# Sequence changes in a minibinder against a NUDIX domain-containing protein

The target was a NUDIX domain-containing protein from Actinomycetota.

Target sequence: MAGSRETDGNKEQAADGARSEVRAAGGVISRGAGTDLELVIVHRPRYDDWTFPKGKAESGETDEQTAHREVLEETGFDCELGEELPSVTYRDHKNRSKIVRYWEMTIRSGVFEANDEVDILEWVSAAEAGERLTYDHDVDVLSAFLTLVSER

Starting binder sequence: MFSFLKGLSEKEKKRFARRLFKAAYQKSREEYAKTGDREEARKLFKELIRIFAAFLKENGLEEFADKIIKIFLQ

Predicted starting complex, target first:
Amino acid sequence: MAGSRETDGNKEQAADGARSEVRAAGGVISRGAGTDLELVIVHRPRYDDWTFPKGKAESGETDEQTAHREVLEETGFDCELGEELPSVTYRDHKNRSKIVRYWEMTIRSGVFEANDEVDILEWVSAAEAGERLTYDHDVDVLSAFLTLVSER
Amino acid sequence: MFSFLKGLSEKEKKRFARRLFKAAYQKSREEYAKTGDREEARKLFKELIRIFAAFLKENGLEEFADKIIKIFLQ
């Protein structure tokens, strides 16, 4: 298997779409509160990057279903979705627009095992997350999540 | 200047907070890019968060500042 839809760089389904927009969804998985607050970040060996778990929508899915399924596939975690976070838009390597929707997530069950998409999963503090995430658009999502948690 | 924070809607407060968090992360990432030292970049980030929390307290947003302190500084 060549890899996940998100990590392959192959966007055939999205590239052939009427709008050429790639739709994806994922989550910010957290645990704890206050000083014990931790978030999940994942390493993708194909890109050698650190990001939030996410993946491309499949035909007939809502974006919530995509987020739940892709997070389960990549992390092994069956998560409950909380509030939606701001989406991000960027261009993929074929210059196609990609929009990724994100939700807060908490784990109901599961265990991580390394796979073709994700070889390392880490729980990190809020401060460490911003240092470790590879992409500025992921820092935007992180900042929105922290705003939401800080107001509760 | 910053007394305008007391008059902000909840939505406006969220946008302001997002910008300040983003700015702190951006400064930390710039510091890491210059020095290669993650521990120093983390120290800078936490210092900026302390400044952010102090600013919020001075502007009547004490509960919000306390939550930020709990997340990052304790």

All structures, and the binding outcomes derived from them, were computed rather than measured.

## 1. E10N/K14Y/R29H

Variant E10N/K14Y/R29H showed a loss in predicted affinity and could not be placed reliably on the target. In helix 1 of the starting binder, E10 had no steady contact, and K14 lay against target T147 and E151. Binder R29 had hydrogen-bonded to the backbone of target G130, L133 and T134 and formed a salt bridge with D136. Histidine is probably too short for that network, although its effect was not isolated. The starting binder remained the parent sequence.

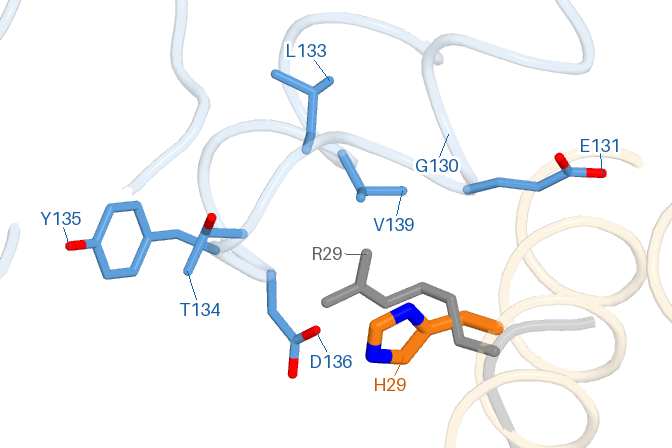
R29H overlaid on the earlier pose, with the old side chain in gray, the new one in orange and target residues, including G130, T134 and D136, in blue. Each close-up shows one of several predicted models, with close polar atoms joined by dashes; the text follows the consensus of the predictions, so the two can differ.

## 2. Y32L

For Y32L, the prediction was weaker binding, and the change was dropped. Binder Y32, in helix 1, had no steady target contact, and the variant had no dependable bound model, so the contacts did not explain the loss.

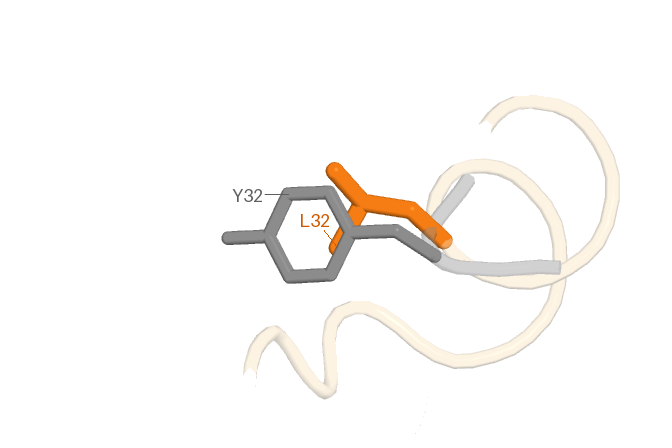
Y32L, with no target residue close enough to be drawn.

## 3. R29H/K67W/I71T

With R29H/K67W/I71T, the binder was expected to bind less avidly, and its placement became uncertain. Besides replacing R29, this design altered helix 3, where K67 had contacted target S150 and R152, and binder I71 had rested on target S150. Any of the changes could have been responsible, and none was kept.

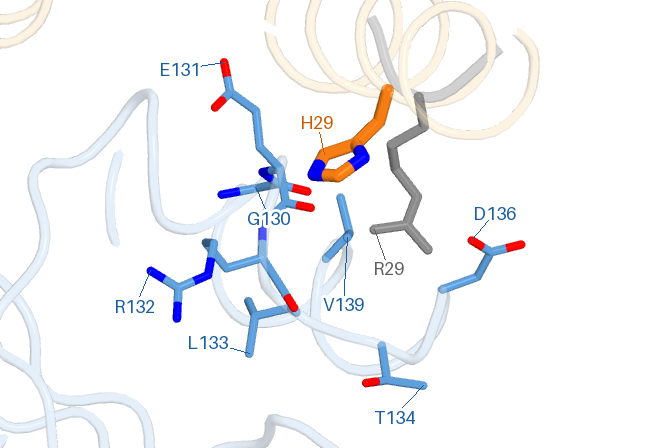
R29H overlaid on the earlier pose, near target G130, L133, T134 and D136.

## 4. R38Q

Variant R38Q lost predicted affinity, gave no reliable complex and was discarded. In helix 2, binder R38 had donated a hydrogen bond to the backbone of target E131. Glutamine can also donate hydrogen bonds, so arginine's reach or positive charge may have mattered beside this acidic residue.

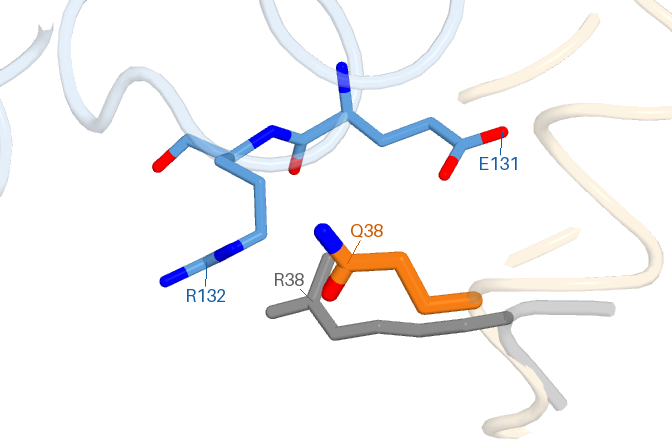
R38Q overlaid on the earlier pose, beside target E131 and R132.

## 5. A17I

The prediction for A17I was much better binding, and this design became the parent sequence. Both alanine and isoleucine at this helix 1 position contacted target T147, but the larger, branched side chain probably filled the space better. Elsewhere, binder K22 gained a backbone hydrogen bond with target S143, binder R38 formed a salt bridge with target E131, and binder I71 shifted from target S150 to G34.

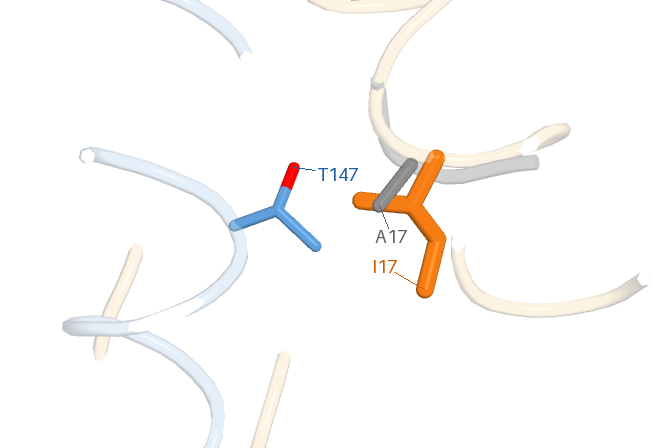
A17I beside target T147.

## 6. K14F

With K14F, the binder was predicted to bind far less avidly, and the parent sequence was retained. Binder K14 had lain against target T147 and formed a salt bridge with E151. Phenylalanine still touched both and reached target L148, but could not pair with the carboxylate. The added nonpolar contact apparently did not make up for the lost charge pair.

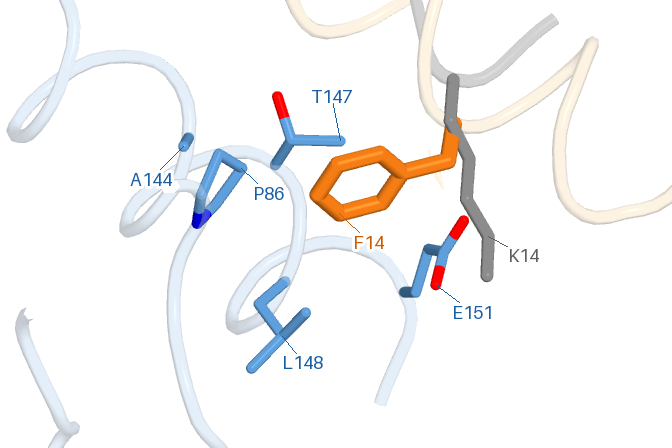
K14F among target P86, A144, T147, L148 and E151.

## 7. R38F/F45Q/K70S

Variant R38F/F45Q/K70S showed a large loss in computed affinity, lacked a well-defined binding mode and was dropped. It removed the charge that paired binder R38 with target E131, as well as the helix 2 ring, F45, that covered target A127. Binder K70 had bonded to target T35 through the backbone, which serine could also do, making the helix 2 changes the likelier causes.

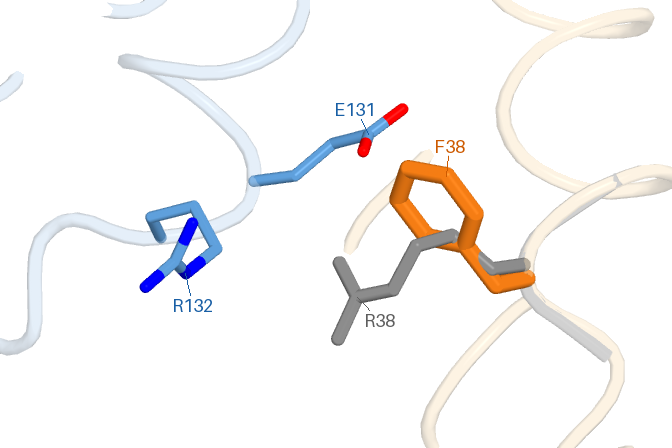
R38F overlaid on the earlier pose, beside target E131 and R132.

## 8. K67R

For K67R, predicted binding was essentially unchanged, and the parent sequence kept its lysine. Binder K67 had contacted target S150 and hydrogen-bonded to the backbone of R152. Arginine extended the hydrogen bonding to the backbone of target S150 and E151, while binder R18 lost its packing against target T147. Extra bonds at the target's possibly mobile C-terminus may have been worth little.

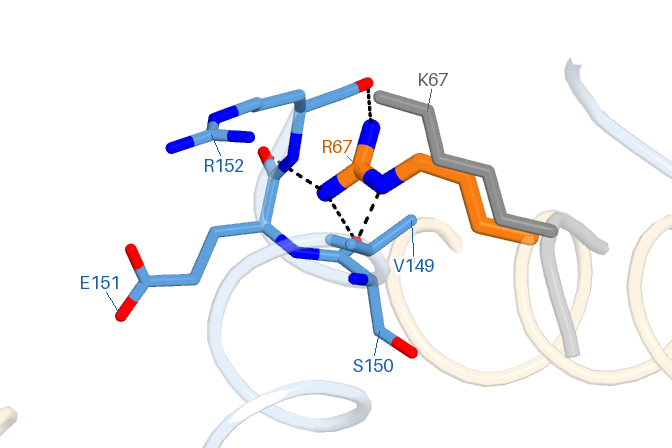
K67R beside target V149, S150, E151 and R152.

## 9. F21T/F64L/Q74Y

With F21T/F64L/Q74Y, much weaker binding was expected, and the design was set aside. In helix 1, F21 had covered target S143, L146 and T147, whereas threonine only grazed S143 and T147. In helix 3, L64 kept the contact with target S150 but not those with T147 and E151. The binder's terminal Y74 reached target T35 and S125, which apparently did not offset the loss of the phenylalanines.

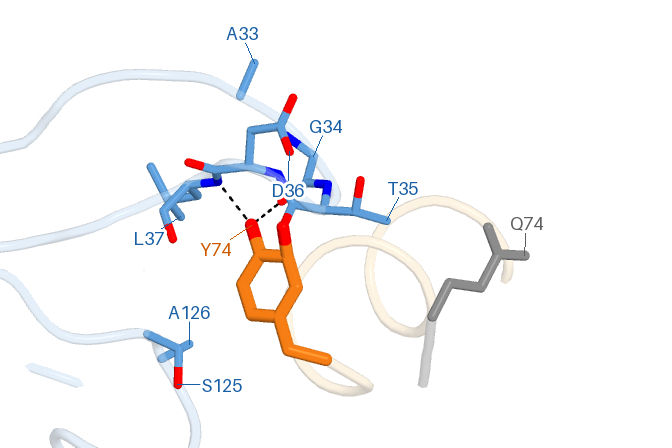
Q74Y near target T35 and S125, with the old binder overlaid on the new pose.

## 10. F21Q

Variant F21Q lost much predicted affinity and was not carried forward. Glutamine hydrogen-bonded to target T147 but gave up the ring's packing against S143, L146 and T147. The neighbouring binder residue I17 also lost contact with target T147. This single change suggested that a polar bond could not replace a large hydrophobic side chain here.

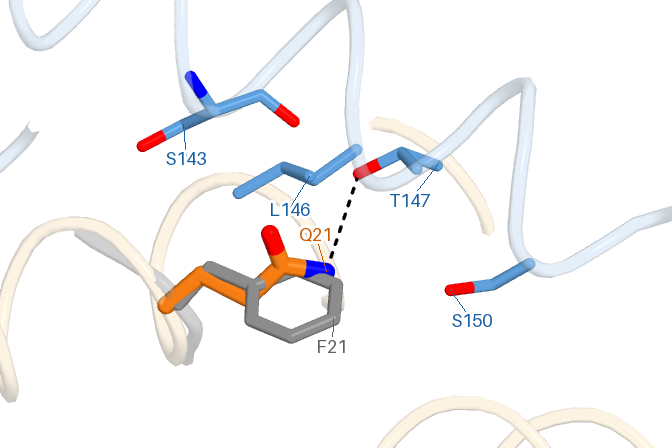
F21Q facing target S143, L146, T147 and S150.

## 11. R38A/K70Y/F72E

The prediction for R38A/K70Y/F72E was far worse binding, with no trustworthy placement, so the parent sequence stood. In helix 3, F72 had rested on target A126, A127 and L146, a nonpolar patch probably ill suited to glutamate. The design also removed the charge that paired R38 with target E131 and enlarged the residue whose backbone had bonded to target T35, so the cause remained unresolved.

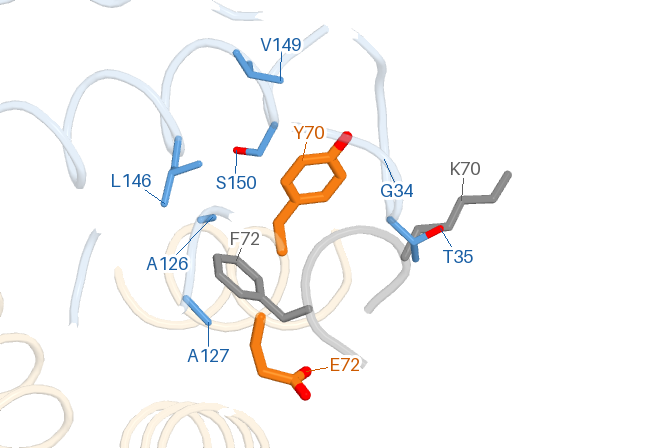
F72E and K70Y with target G34, T35, A126, A127 and L146.

## 12. R18I/K22I/R42Q

With R18I/K22I/R42Q, the binder was modelled as binding far less avidly and in a different pose. Binder R18 had contacted target A144 and T147, while binder K22 and R42 had formed salt bridges with target D140 and E131, respectively. In the new pose, I18 met target G130, V139, L142 and S143, I22 met target A127, and Q42 reached target E151. The charge pairs may have helped to orient the binder, and the changes were discarded.

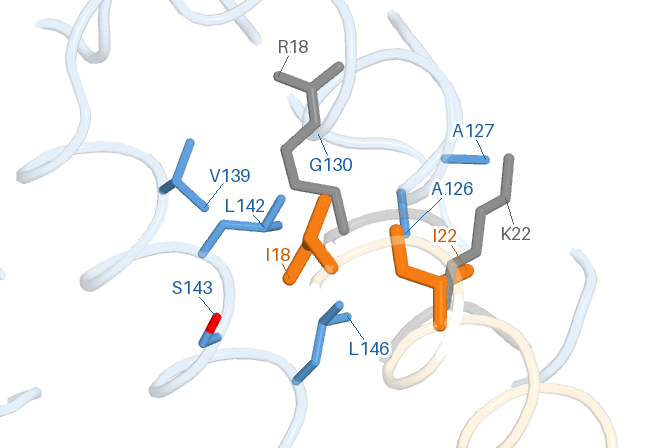
R18I and K22I near target A127, G130, V139 and L142, with the old binder overlaid on the new pose.

## 13. I17Y/F21L/S28Y

Variant I17Y/F21L/S28Y, confined to helix 1, showed a large drop in predicted affinity and was not kept. Y17 retained contact with target T147, and Y28 reached target E131 where serine had no steady partner. L21 touched target L146 but no longer S143 or T147. This was consistent with a need for the ring at binder position 21, although either tyrosine could have contributed.

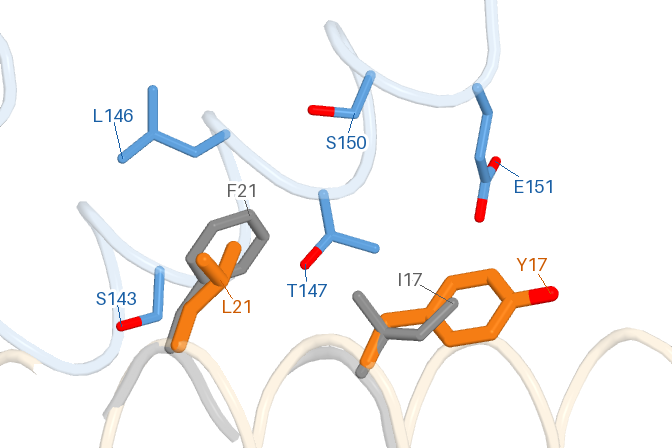
F21L and I17Y near target S143, L146 and T147.

## 14. I17A/K70A/I71L

For I17A/K70A/I71L, the computed outcome was weaker binding, leaving the parent sequence in place. Restored A17 only brushed target T147, a plausible cause given design 5. Binder A70 kept the backbone hydrogen bond with target T35, which therefore did not require lysine. Binder L71 stayed against target L37 but exchanged G34 for S150.

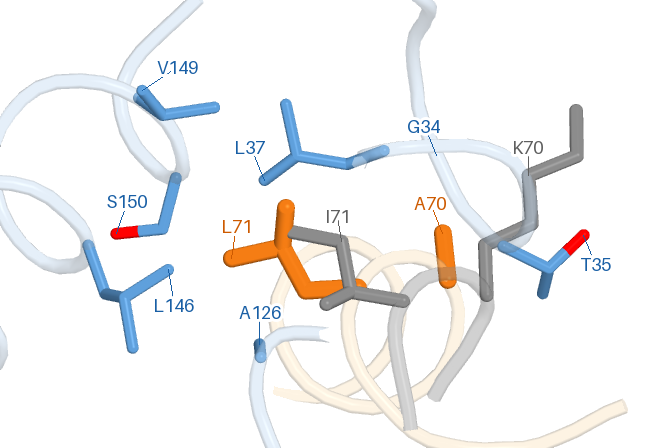
I71L and K70A near target G34, T35, L37 and S150.

## 15. R18Q

With R18Q, the binder was predicted to bind far more avidly, and the change joined A17I in the parent sequence. Arginine in helix 1 had lain across target A144 and T147, whereas glutamine settled against S143 and A144. Binder K70 also gained contact with target G34. A shorter, neutral side chain may have fitted these small residues better, although the modest contact shifts did not fully explain so large a gain.

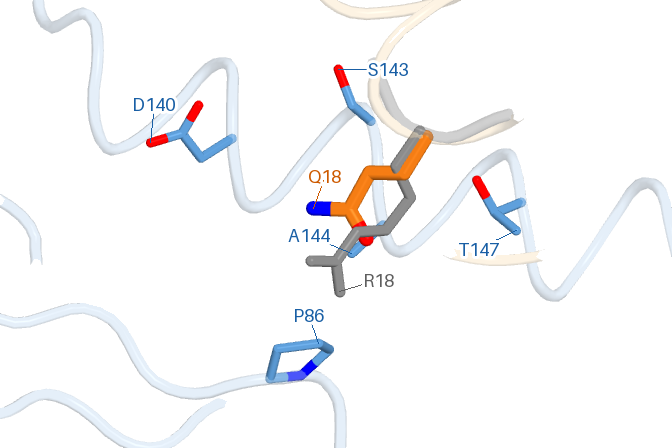
R18Q near target D140, S143, A144 and T147.

## 16. R29Q

Variant R29Q showed a large loss in predicted affinity, could not be positioned with confidence and was rejected. This design isolated the binder arginine that bonded to the backbone of target G130, L133 and T134, paired with D136 and lay against V139. Glutamine, like histidine, probably lacked the length, charge and hydrogen-bond donors to hold that stretch of the target.

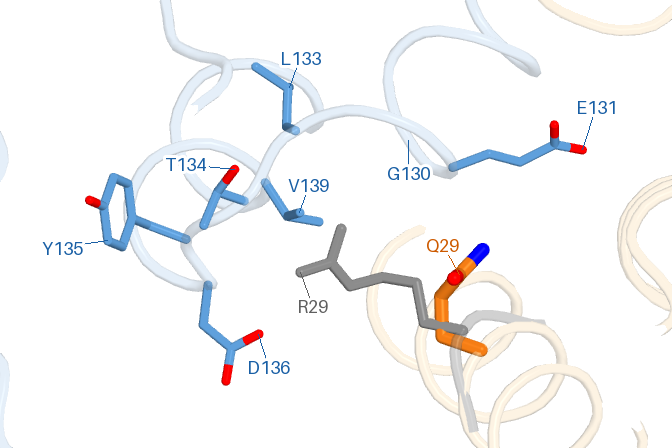
R29Q overlaid on the earlier pose, near target G130, L133, T134 and D136.

## 17. Y25S/R38K/I71V

The prediction for Y25S/R38K/I71V was much weaker binding, without a reliable complex, and the design was dropped. In helix 1, Y25 had hydrogen-bonded to the backbone of target A126 and packed against G130, V139, L142 and L146. Serine was probably too small for either role. However, R38K beside target E131 and I71V beside target G34 and L37 could also have contributed.

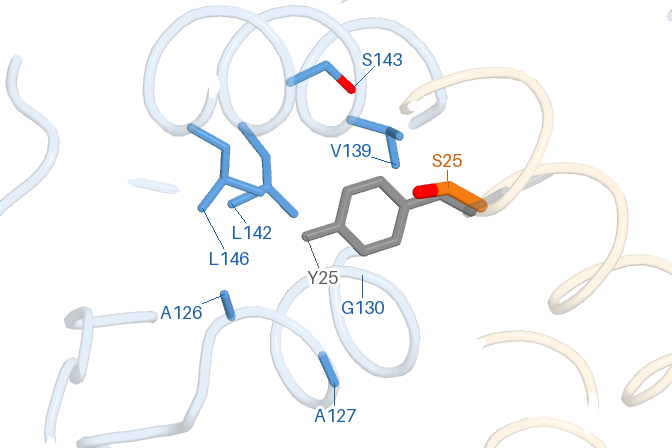
Y25S overlaid on the earlier pose, among target A126, G130, V139, L142 and L146.

## 18. K13R/K14F/F64T

With K13R/K14F/F64T, the binder was expected to bind more avidly, and the changes were kept. In helix 1, K13 had no steady contact, but R13 formed a salt bridge with target E151, while binder F14 packed against target P86, A144, T147 and L148. Because K14F alone had been unfavorable in design 6, R13 may have compensated by taking over the charge pair, although no design isolated this and R18Q was now present. Binder T64 retained only the contact with target S150, and the salt bridge to target D136 passed from binder R29 to K22.

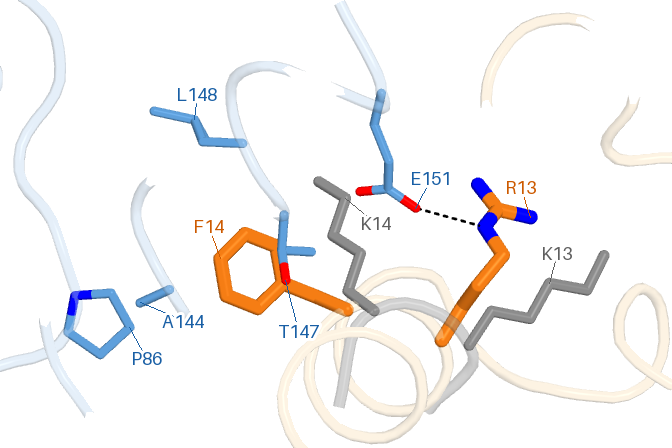
K14F and K13R among target P86, A144, T147, L148 and E151.

## Final design and target preferences

The best design carried K13R/K14F/A17I/R18Q/F64T and was predicted to bind far better than the starting binder.

Final binder sequence: MFSFLKGLSEKERFRFIQRLFKAAYQKSREEYAKTGDREEARKLFKELIRIFAAFLKENGLEETADKIIKIFLQ

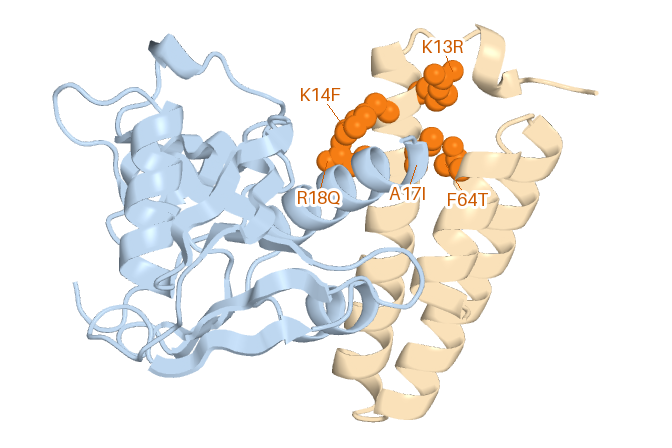
The final complex, with the target in pale blue, the binder in pale orange and side chains that differ from the start as orange spheres.

The predictions favored an interface carried mainly by binder helix 1. Single changes supported isoleucine at 17 against target T147, glutamine at 18 against target S143 and A144, phenylalanine at 21 over target L146, and arginine at 29 against the backbone of target G130, L133 and T134. They also supported arginine at 38, in helix 2, beside target E131.

Combined changes pointed less directly to keeping binder Y25, F45 and F72 aromatic over the nonpolar surface around target A126, A127 and L146, and binder K22 and R42 positive opposite target D140 and E131. Phenylalanine at binder position 14 was favored only in a design that supplied another salt bridge to target E151.

The predictions disfavored small or polar replacements for the central rings, shorter side chains in place of binder R29 or R38, and removal of charge pairs without a substitute. Binder Y32 also appeared worth keeping despite having no steady contact, whereas extra hydrogen bonds to the target's C-terminal backbone brought no predicted gain.